# Nanobody variants against a Bacillaceae acylphosphatase

A phenylalanine on the loop between a helix and a strand is the landmark of this site on the target, an acylphosphatase from Bacillaceae. All structures and binding outcomes described here come from computation, not experiment.

Target sequence: MKRYHVEVHGNVQGVGFRQFTQSEAVKHNIHGWVRNKSNGVVEIEAEGTPQDMDHFLVAVQEGSPFSTVERLETSDLDSVDHNESFDVRF

Starting nanobody (VHH): EVQLVESGGGLVQPGRSLTLSCAASGFTISGKIVGWYRQAPGKQRELVAAIKRSDPGYADSVKGRFTISRDNAKNSIYLQMNSLRPEDTALYYCAITVPGRDTSSTREQKTYWGQGTQVTVSS

Predicted complex (target, then binder):
């Protein structure tokens, strides 16, 4: 299992990105959550298999139709807070 | 240096067609995310059409009327715009997203924009 904290940089807030991220997480069997940070970054915690995680991060990097993703920054986590779902948080 | 040069804009009557072209230099477009965006006065820049990995995608407002294509041999991107409406009036930009530097903890990409070509649909 892979467990990542991810920060998404770019024009990524106010463009349907959190809902897009949730949809992609469900497609790739990723559990965790996504939220907007006050500094314009989108923050994700994600847990899944290595292959599912790679597919998920590729999709996140492409981003929602109106977003422009510049950079993903990842850090390893020991655990991800979830209940077998992927939630949008505020 | 990456350069994108749009052409093909102009003033047209409603219901007519235009083809926009975007010539890229300094980088190959093959395998890259390519797209057309537009910005009307006082509005945010919005996606019109993009080819991200395989199939083209379209904004709902242009679906069925606009077609994006690419010609990798000419390193060019096209937007065929049919049945033009006054609300299609905008500055149209082509865009190419290319990989940046990746590390074990970072995935980067950069989007390059042209200067735009004006499309005006006037009744």
């Amino acid at each position: 299992m892979k467990r990542y904290h991810v920060e998404v940089h770019g024009n990524v807030q106010g463009v349907g990105f959190r809902q897009f991220t949730q949809s992609e997480a469900v497609k790739h069997n990723i559990h965790g959550w996504v939220r907007n940070k006050s500094n314009g970054v989108v923050e994700i915690e994600a847990e899944g298999t290595p292959q599912d995680m790679d597919h998920f991060l590729v999709a996140v990097q492409e981003g929602s139709p109106f977003s422009t993703v510049e950079r993903l920054e990842t850090s390893d986590l020991d655990s991800v807070d979830h209940n077998e779902s992927f939630d949008v948080r505020f | 240096e990456v350069q994108l040069v749009e052409s093909g804009g102009g003033l047209v009557q409603p219901g007519r067609s235009l083809t926009l072209s975007c010539a890229a230099s300094g980088f190959t477009i093959s395998g890259k995310i390519v797209g057309w965006y537009r910005q009307a006065p006082g509005k945010q820049r919005e996606l019109v059409a993009a080819i991200k990995r395989s199939d083209p995608g379209y904004a709902d407002s242009v679906k069925g009327r606009f077609t994006i294509s690419r010609d990798n041999a000419k390193n060019s991107i096209y937007l065929q715009m049919n049945s033009l409406r006054p609300e299609d009036t905008a500055l149209y930009y082509c865009a190419i997203t290319v990989p940046g530097r990746d590390t074990s903890s970072t995935r980067e990409q950069k989007t390059y924009w042209g200067q735009g070509t004006q499309v005006t649909v006037s009744s």

Numbering is sequential along each chain and follows no antibody scheme. Target residues are labelled as such, and all others belong to the binder.

In the starting design, which is the first lead, CDR3 pairs its backbone with the target strand at E70, L72 and T74. CDR2 meets target E62 and G63 at the end of the helix, and framework L47 rests on the landmark, target F66.

## Round 1

The mutations are R to G at position 53 in CDR2 and R to W at position 107 in CDR3. R53 forms a salt bridge with target E62, while R107 forms one with target D54 and lies against target L57 and L72. With both mutations, affinity will probably fall sharply. The model cannot place this variant reliably. Removing both salt bridges is a plausible cause, but the effects are not separated.

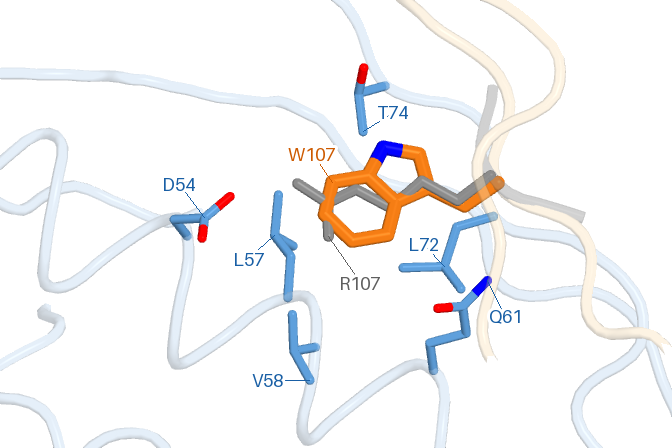
R to W at position 107, with the old side chain gray, the new one orange, and target D54, L57, V58, Q61, L72 and T74 blue. The close-ups each come from a single predicted structure, whose polar contacts are dashed; the description keeps to bonds found in a majority of the models.

## Round 2

S to Y at position 105 alters a CDR3 residue whose backbone hydrogen-bonds to target T74. If tested, it should come out about level with the current lead. Y105 keeps those bonds, probably because they do not require the serine side chain. Serine stays.

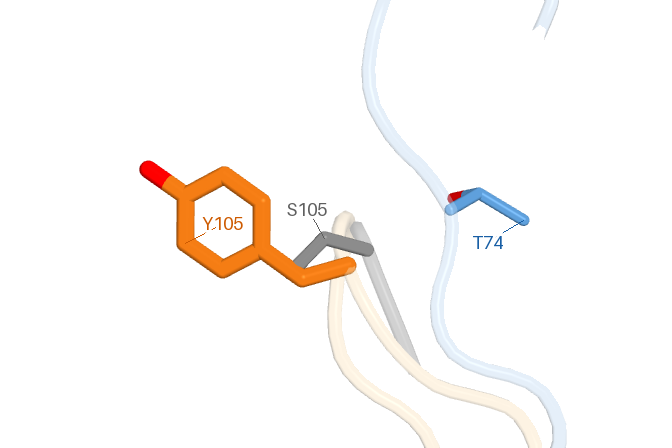
S to Y at position 105, beside target T74.

## Round 3

I to L at position 33 changes a CDR1 residue that grazes target E62. Given this mutation, the model expects essentially unaltered binding. L33 has no persistent contact. Q109 gains a hydrogen bond to target Q61, perhaps offsetting losses that include L47 against target F66. Isoleucine stays.

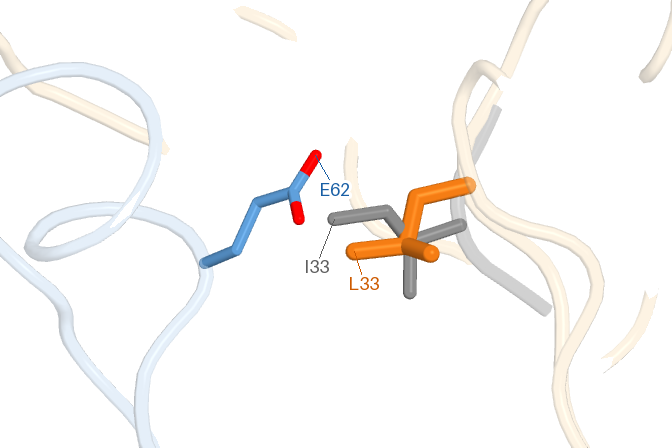
I to L at position 33, near target E62.

## Round 4

T to E at position 111 puts an acid in CDR3 where threonine lightly touches target T68. Relative to the current lead, it is predicted to weaken the association. No dependable structure emerges, so contacts cannot explain the loss.

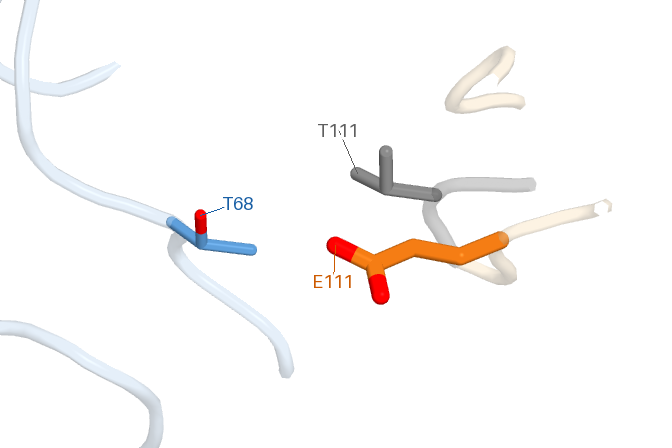
T to E at position 111, near target T68.

## Round 5

I to H at position 33 accompanies K to I at position 52 in CDR2. I33 brushes target E62, and K52 hydrogen-bonds to the backbone of target E62 and G63. With this pair, affinity will probably decrease. The binding geometry is uncertain. An isoleucine side chain cannot donate lysine's hydrogen bonds, although the histidine may also contribute.

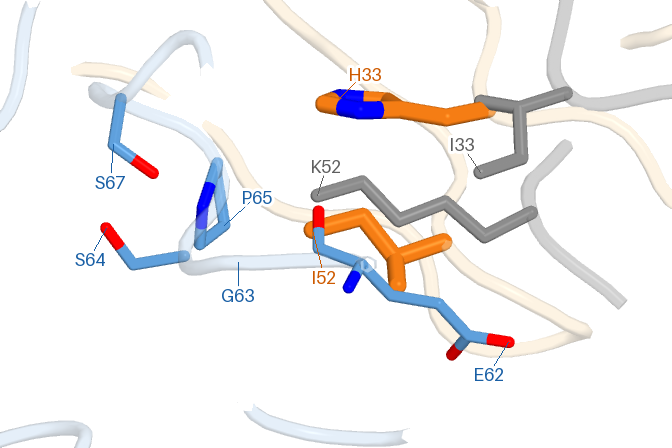
K to I at position 52 and I to H at position 33, with target E62, G63, S64, P65 and S67.

## Round 6

D to G at position 55 and P to T at position 56 replace CDR2 residues with no lasting target contact. If tested, the pair should come out far ahead, and it becomes the current lead.

Both new residues only skim target P65, but their neighbours engage differently. S54 now packs against target F20 and hydrogen-bonds to the backbone of target G63. K52 gives up its bond to target G63 and its packing on target E62, and gains a bond to target S67. Glycine allows unusual backbone angles and proline restricts them, so either mutation may help the loop settle.

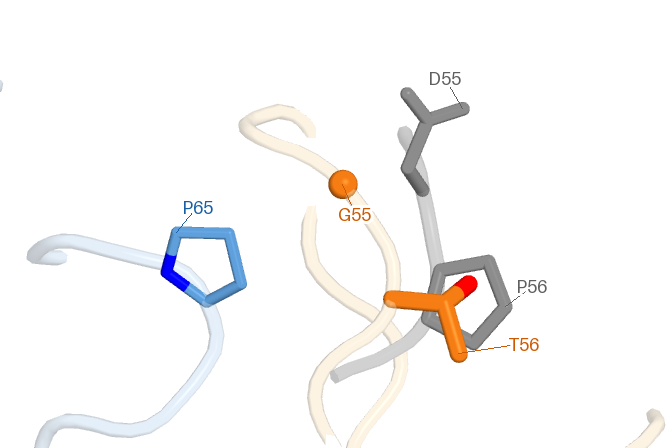
D to G at position 55 and P to T at position 56 near target P65, with the old binder laid onto the new pose.

## Round 7

S to N at position 104 changes a CDR3 residue in marginal contact with target T74. The model expects binding to remain about the same. N104 makes a backbone hydrogen bond to target T74, apparently of little net value, and is not kept.

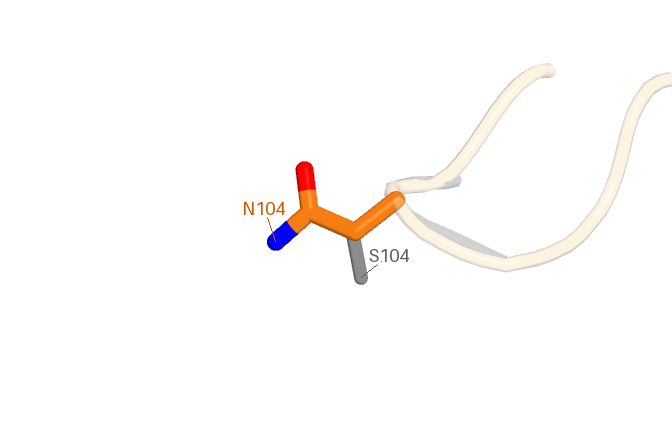
S to N at position 104, with no target residue close enough to draw.

## Round 8

K to N at position 52 is paired with S to Y at position 105. K52 hydrogen-bonds to the backbone of target E62, S64 and S67, and S105 pairs with target T74. Relative to the current lead, the predicted association is much weaker.

N52 packs on target E62 and P65 but bonds only to the backbone of target G63, and S54 loses its hold on target F20 and G63. Y105 keeps its pairing and is neutral in round 2, so the likelier cause is the shorter, uncharged side chain at 52.

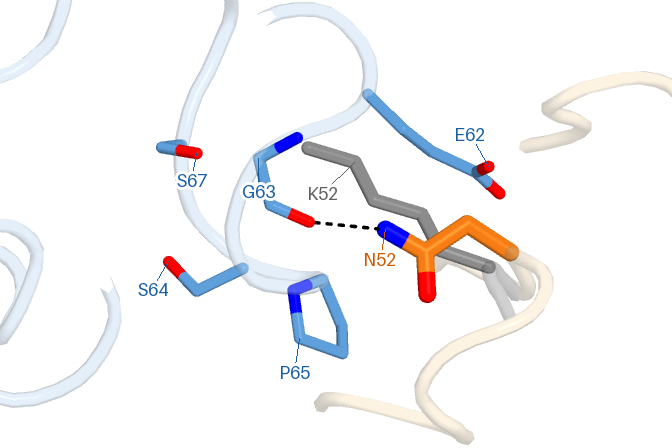
K to N at position 52, with target E62, G63, S64, P65 and S67.

## Round 9

The mutations are S to G at position 54 and R to W at position 107. S54 contacts target F20, G63 and P65, while R107 bridges to target D54 and lies on target L57, Q61 and L72. With both, affinity will probably drop steeply. G54 merely grazes target E62. W107 loses the salt bridge but keeps the packing and adds target V58. This round alone cannot apportion the loss.

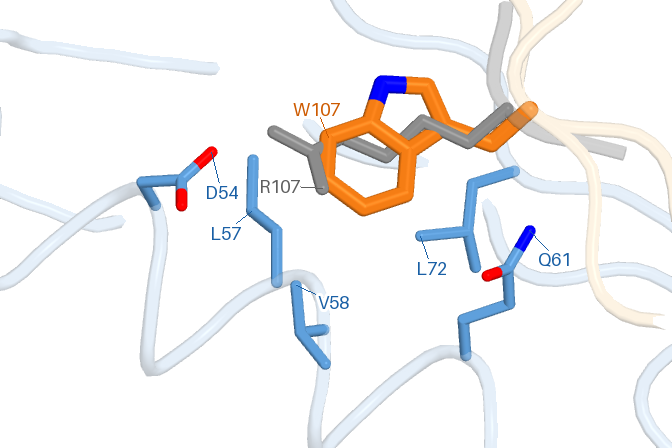
R to W at position 107, with target D54, L57, V58, Q61 and L72.

## Round 10

T to Q at position 56 and Y to F at position 58 alter CDR2 residues that skim target P65 and F66, respectively. If tested, the variant should finish roughly even with the current lead. Both contacts remain slight, suggesting that neither hydroxyl matters much. Neither mutation is kept.

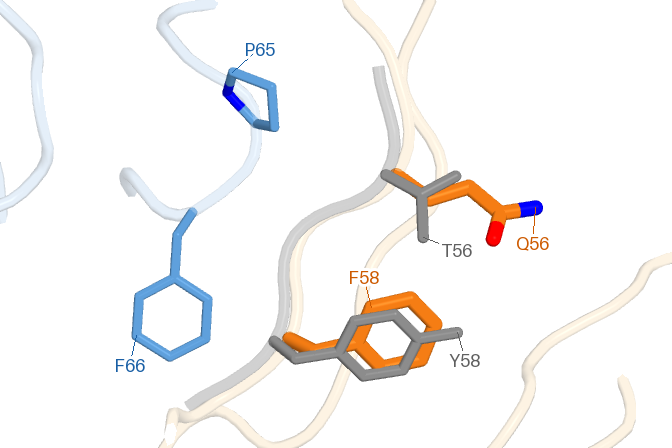
T to Q at position 56 and Y to F at position 58, near target P65 and F66.

## Round 11

S to P at position 104 comes with Q to N at position 109, both in CDR3. S104 brushes target T74. Q109 hydrogen-bonds to the backbone of target Q61 and V69 and pairs with target E70. Given these mutations, the model expects improved binding, and both enter the current lead.

N109 preserves those bonds and adds another to target Q61, while P104 stays peripheral. P99 and G100 now reach target Q61, and R101 bridges to target D54, though T106 and E108 lose contacts. The shorter amide may fit better between helix and strand, or proline may steady the loop; neither is tested alone.

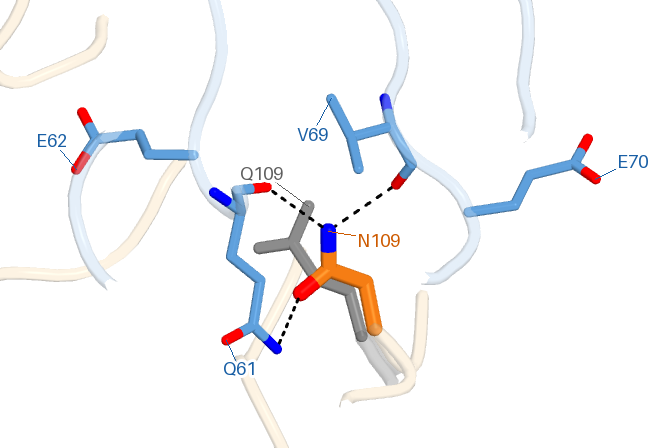
Q to N at position 109, with target Q61, E62, V69 and E70.

## Round 12

S to G at position 54 and R to W at position 107 are applied to the updated lead. S54 still touches target F20, G63 and P65, and R107 still bridges to target D54. Relative to the current lead, the pair is predicted to weaken the association. G54 makes only a backbone hydrogen bond to target E62, and W107 again trades the salt bridge for contact with target V58. Either exchange could be costly.

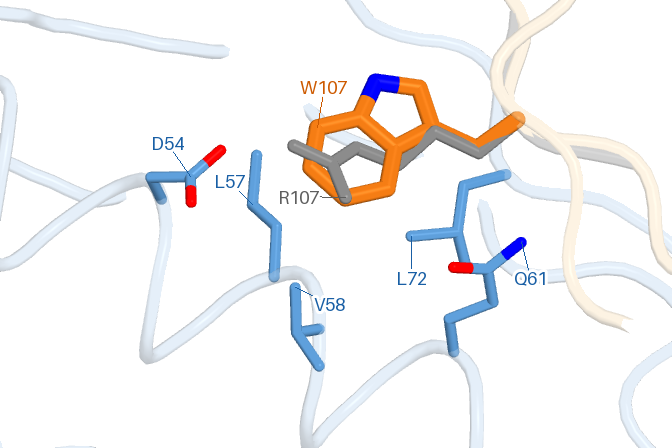
R to W at position 107, among target D54, L57, V58, Q61 and L72.

## Round 13

R to W at position 107 is now made alone, replacing the partner of target D54. In this case, affinity will probably stay put. W107 keeps the backbone pairing with target L72 and covers target L57, V58 and Q61, so broader packing may compensate for the lost charge. This points to the removal of S54 as the main cost in rounds 9 and 12. Arginine stays.

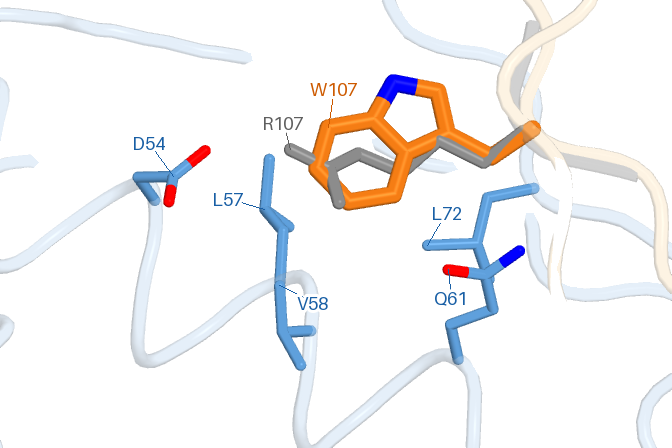
R to W at position 107, facing target D54, L57, V58, Q61 and L72.

## Round 14

S to H at position 105 replaces the serine whose backbone bonds to target T74. If tested, it should come out ahead, and it joins the current lead.

H105 retains only the backbone pairing. T106 regains target R71, and E108 and N109 add contacts with target Q61, while the recent contacts of P99, G100 and R101 disappear. A shift in CDR3 may be responsible, but the contacts do not explain why histidine helps when tyrosine, in an earlier background, does not.

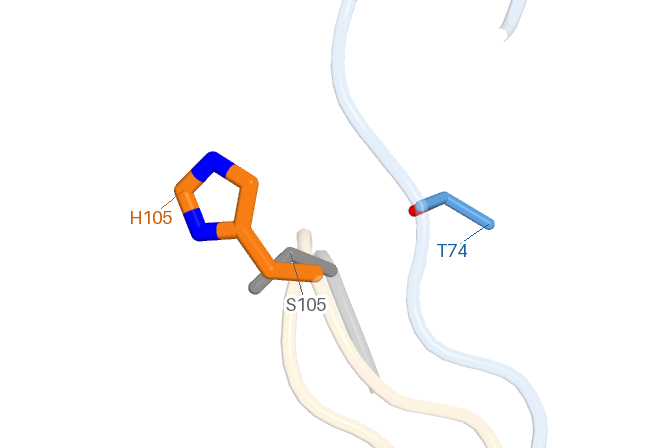
S to H at position 105, beside target T74.

## Round 15

G to D at position 55 restores the starting residue where glycine grazes target P65. Given this mutation, the model expects greatly diminished binding. D55 packs against target P65, but S54 loses target F20, G63 and P65. Glycine thus appears to let its neighbour seat properly, and probably accounts for much of the gain in round 6.

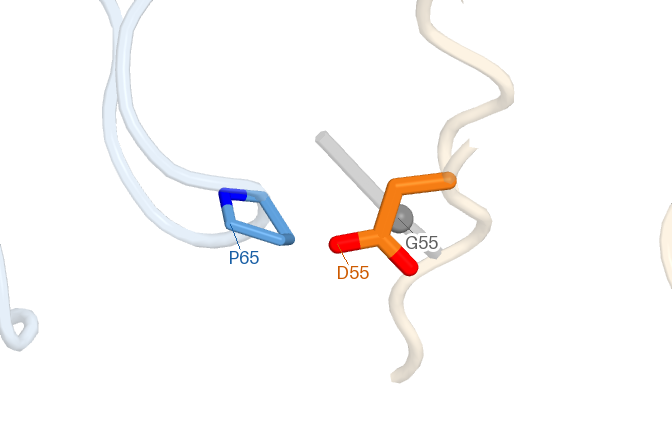
G to D at position 55, beside target P65.

## Round 16

S to E at position 54 is combined with H to S at position 105. S54 sits against target F20, G63 and P65, and H105 pairs with target T74. Relative to the current lead, the computed association is far weaker.

E54 still touches target F20 and bridges to target K27, but it approaches the like charge of target E24 and loses target G63 and P65. S105 keeps the pairing. A poorly fitting glutamate probably adds to the cost of reversing round 14.

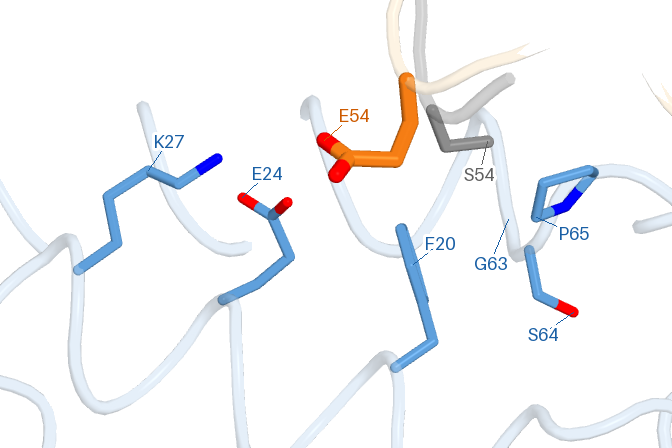
S to E at position 54, with target F20, E24, K27, G63, S64 and P65.

## Round 17

G to L at position 55 adds a hydrophobic side chain where glycine skims target P65. With this mutation, affinity will probably decrease. L55 rests on target P65, and S54 again loses target F20, G63 and P65. Since leucine and aspartate disturb the same contacts, added bulk or reduced backbone freedom is a likelier cause than charge alone.

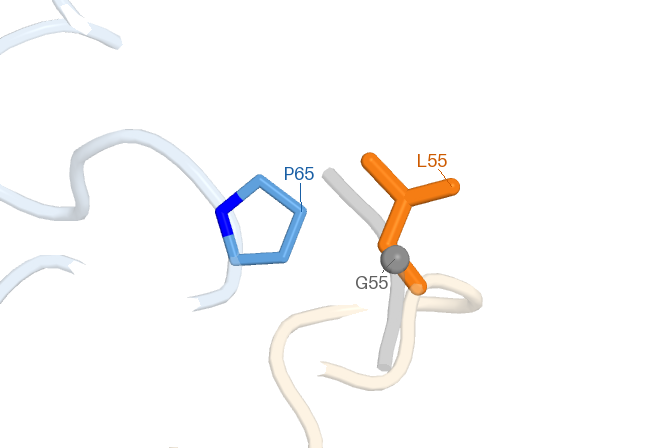
G to L at position 55, beside target P65.

## Round 18

The mutations are K to V at position 52 and N to Q at position 109. K52 bonds to target E62, S64 and S67, and N109 to target Q61, V69 and E70. If tested, the pair should fall far behind the current lead.

V52 touches target S64 and P65 without hydrogen bonding, and S54 loses its contacts. Q109 keeps the bonds to the target backbone but lacks the extra one to target Q61. Losing lysine probably matters, in line with rounds 5 and 8, though it is never replaced alone.

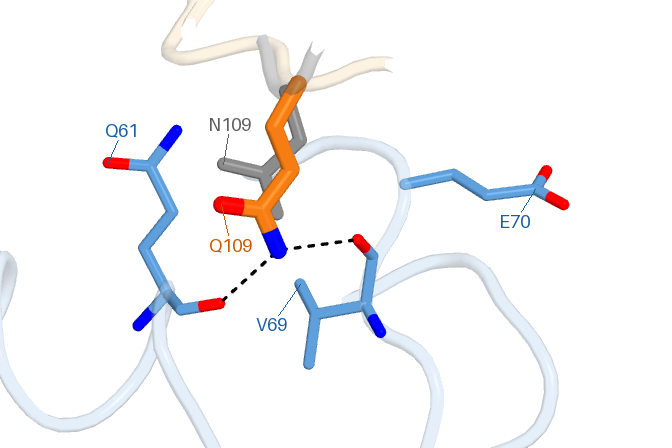
N to Q at position 109, with target Q61, V69 and E70.

## Round 19

G to D at position 55 accompanies N to Q at position 109. G55 brushes target P65, and N109 bonds to target Q61, V69 and E70. Given both, the model expects much poorer binding. D55 makes no stable contact, S54 leaves target F20 and G63, and K52 loses a bond to target S67. Q109 again lacks the extra bond to target Q61. Round 15 suggests that the aspartate alone could explain the loss.

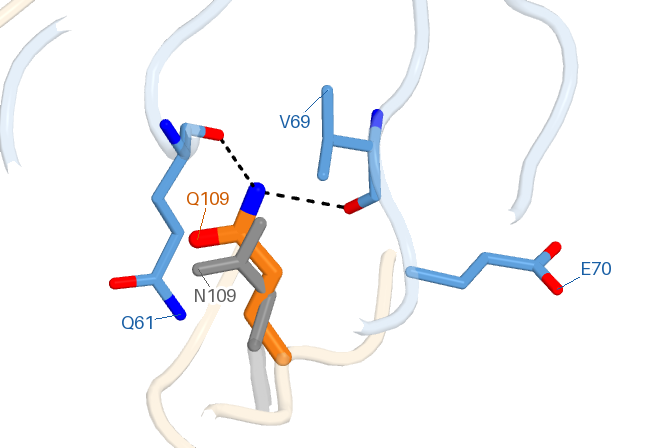
N to Q at position 109, beside target Q61, V69 and E70.

## The resulting design

The best design is the lead from round 14, with a confidently modelled interface and predicted binding far better than that of the start. It carries D to G at position 55, P to T at position 56, S to P at position 104, S to H at position 105 and Q to N at position 109.

Final sequence: EVQLVESGGGLVQPGRSLTLSCAASGFTISGKIVGWYRQAPGKQRELVAAIKRSGTGYADSVKGRFTISRDNAKNSIYLQMNSLRPEDTALYYCAITVPGRDTPHTRENKTYWGQGTQVTVSS

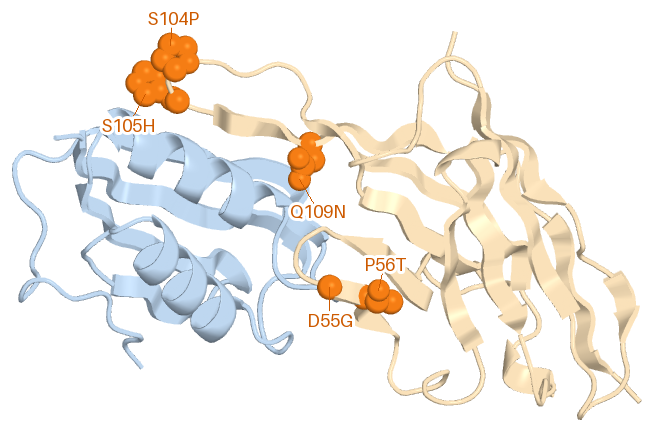
The whole final complex, with the target pale blue, the binder pale orange, and side chains that differ from the start as orange spheres.

## What the target wants from a binder

In CDR2, the predictions favor a long hydrogen-bond donor, lysine, at 52 for the backbone of target E62, S64 and S67. They favor a small serine at 54 against target F20, G63 and P65, with glycine at 55 apparently letting it fit. Alongside these, the best design has R53 bridging to target E62, and L47 and A59 against target F66.

In CDR3, they favor backbone pairing from positions 105, 107 and 109 to target T74, L72 and E70. Histidine is preferred at 105, and the short amide N109 is favored together with P104. Position 107 accepts arginine or tryptophan, both large enough to cover target L57 and L72.

The predictions argue against aspartate or leucine at 55 and glutamate at 111. On the evidence of paired mutations, they also disfavor shorter, uncharged residues at 52, glycine at 53, and glycine or glutamate at 54.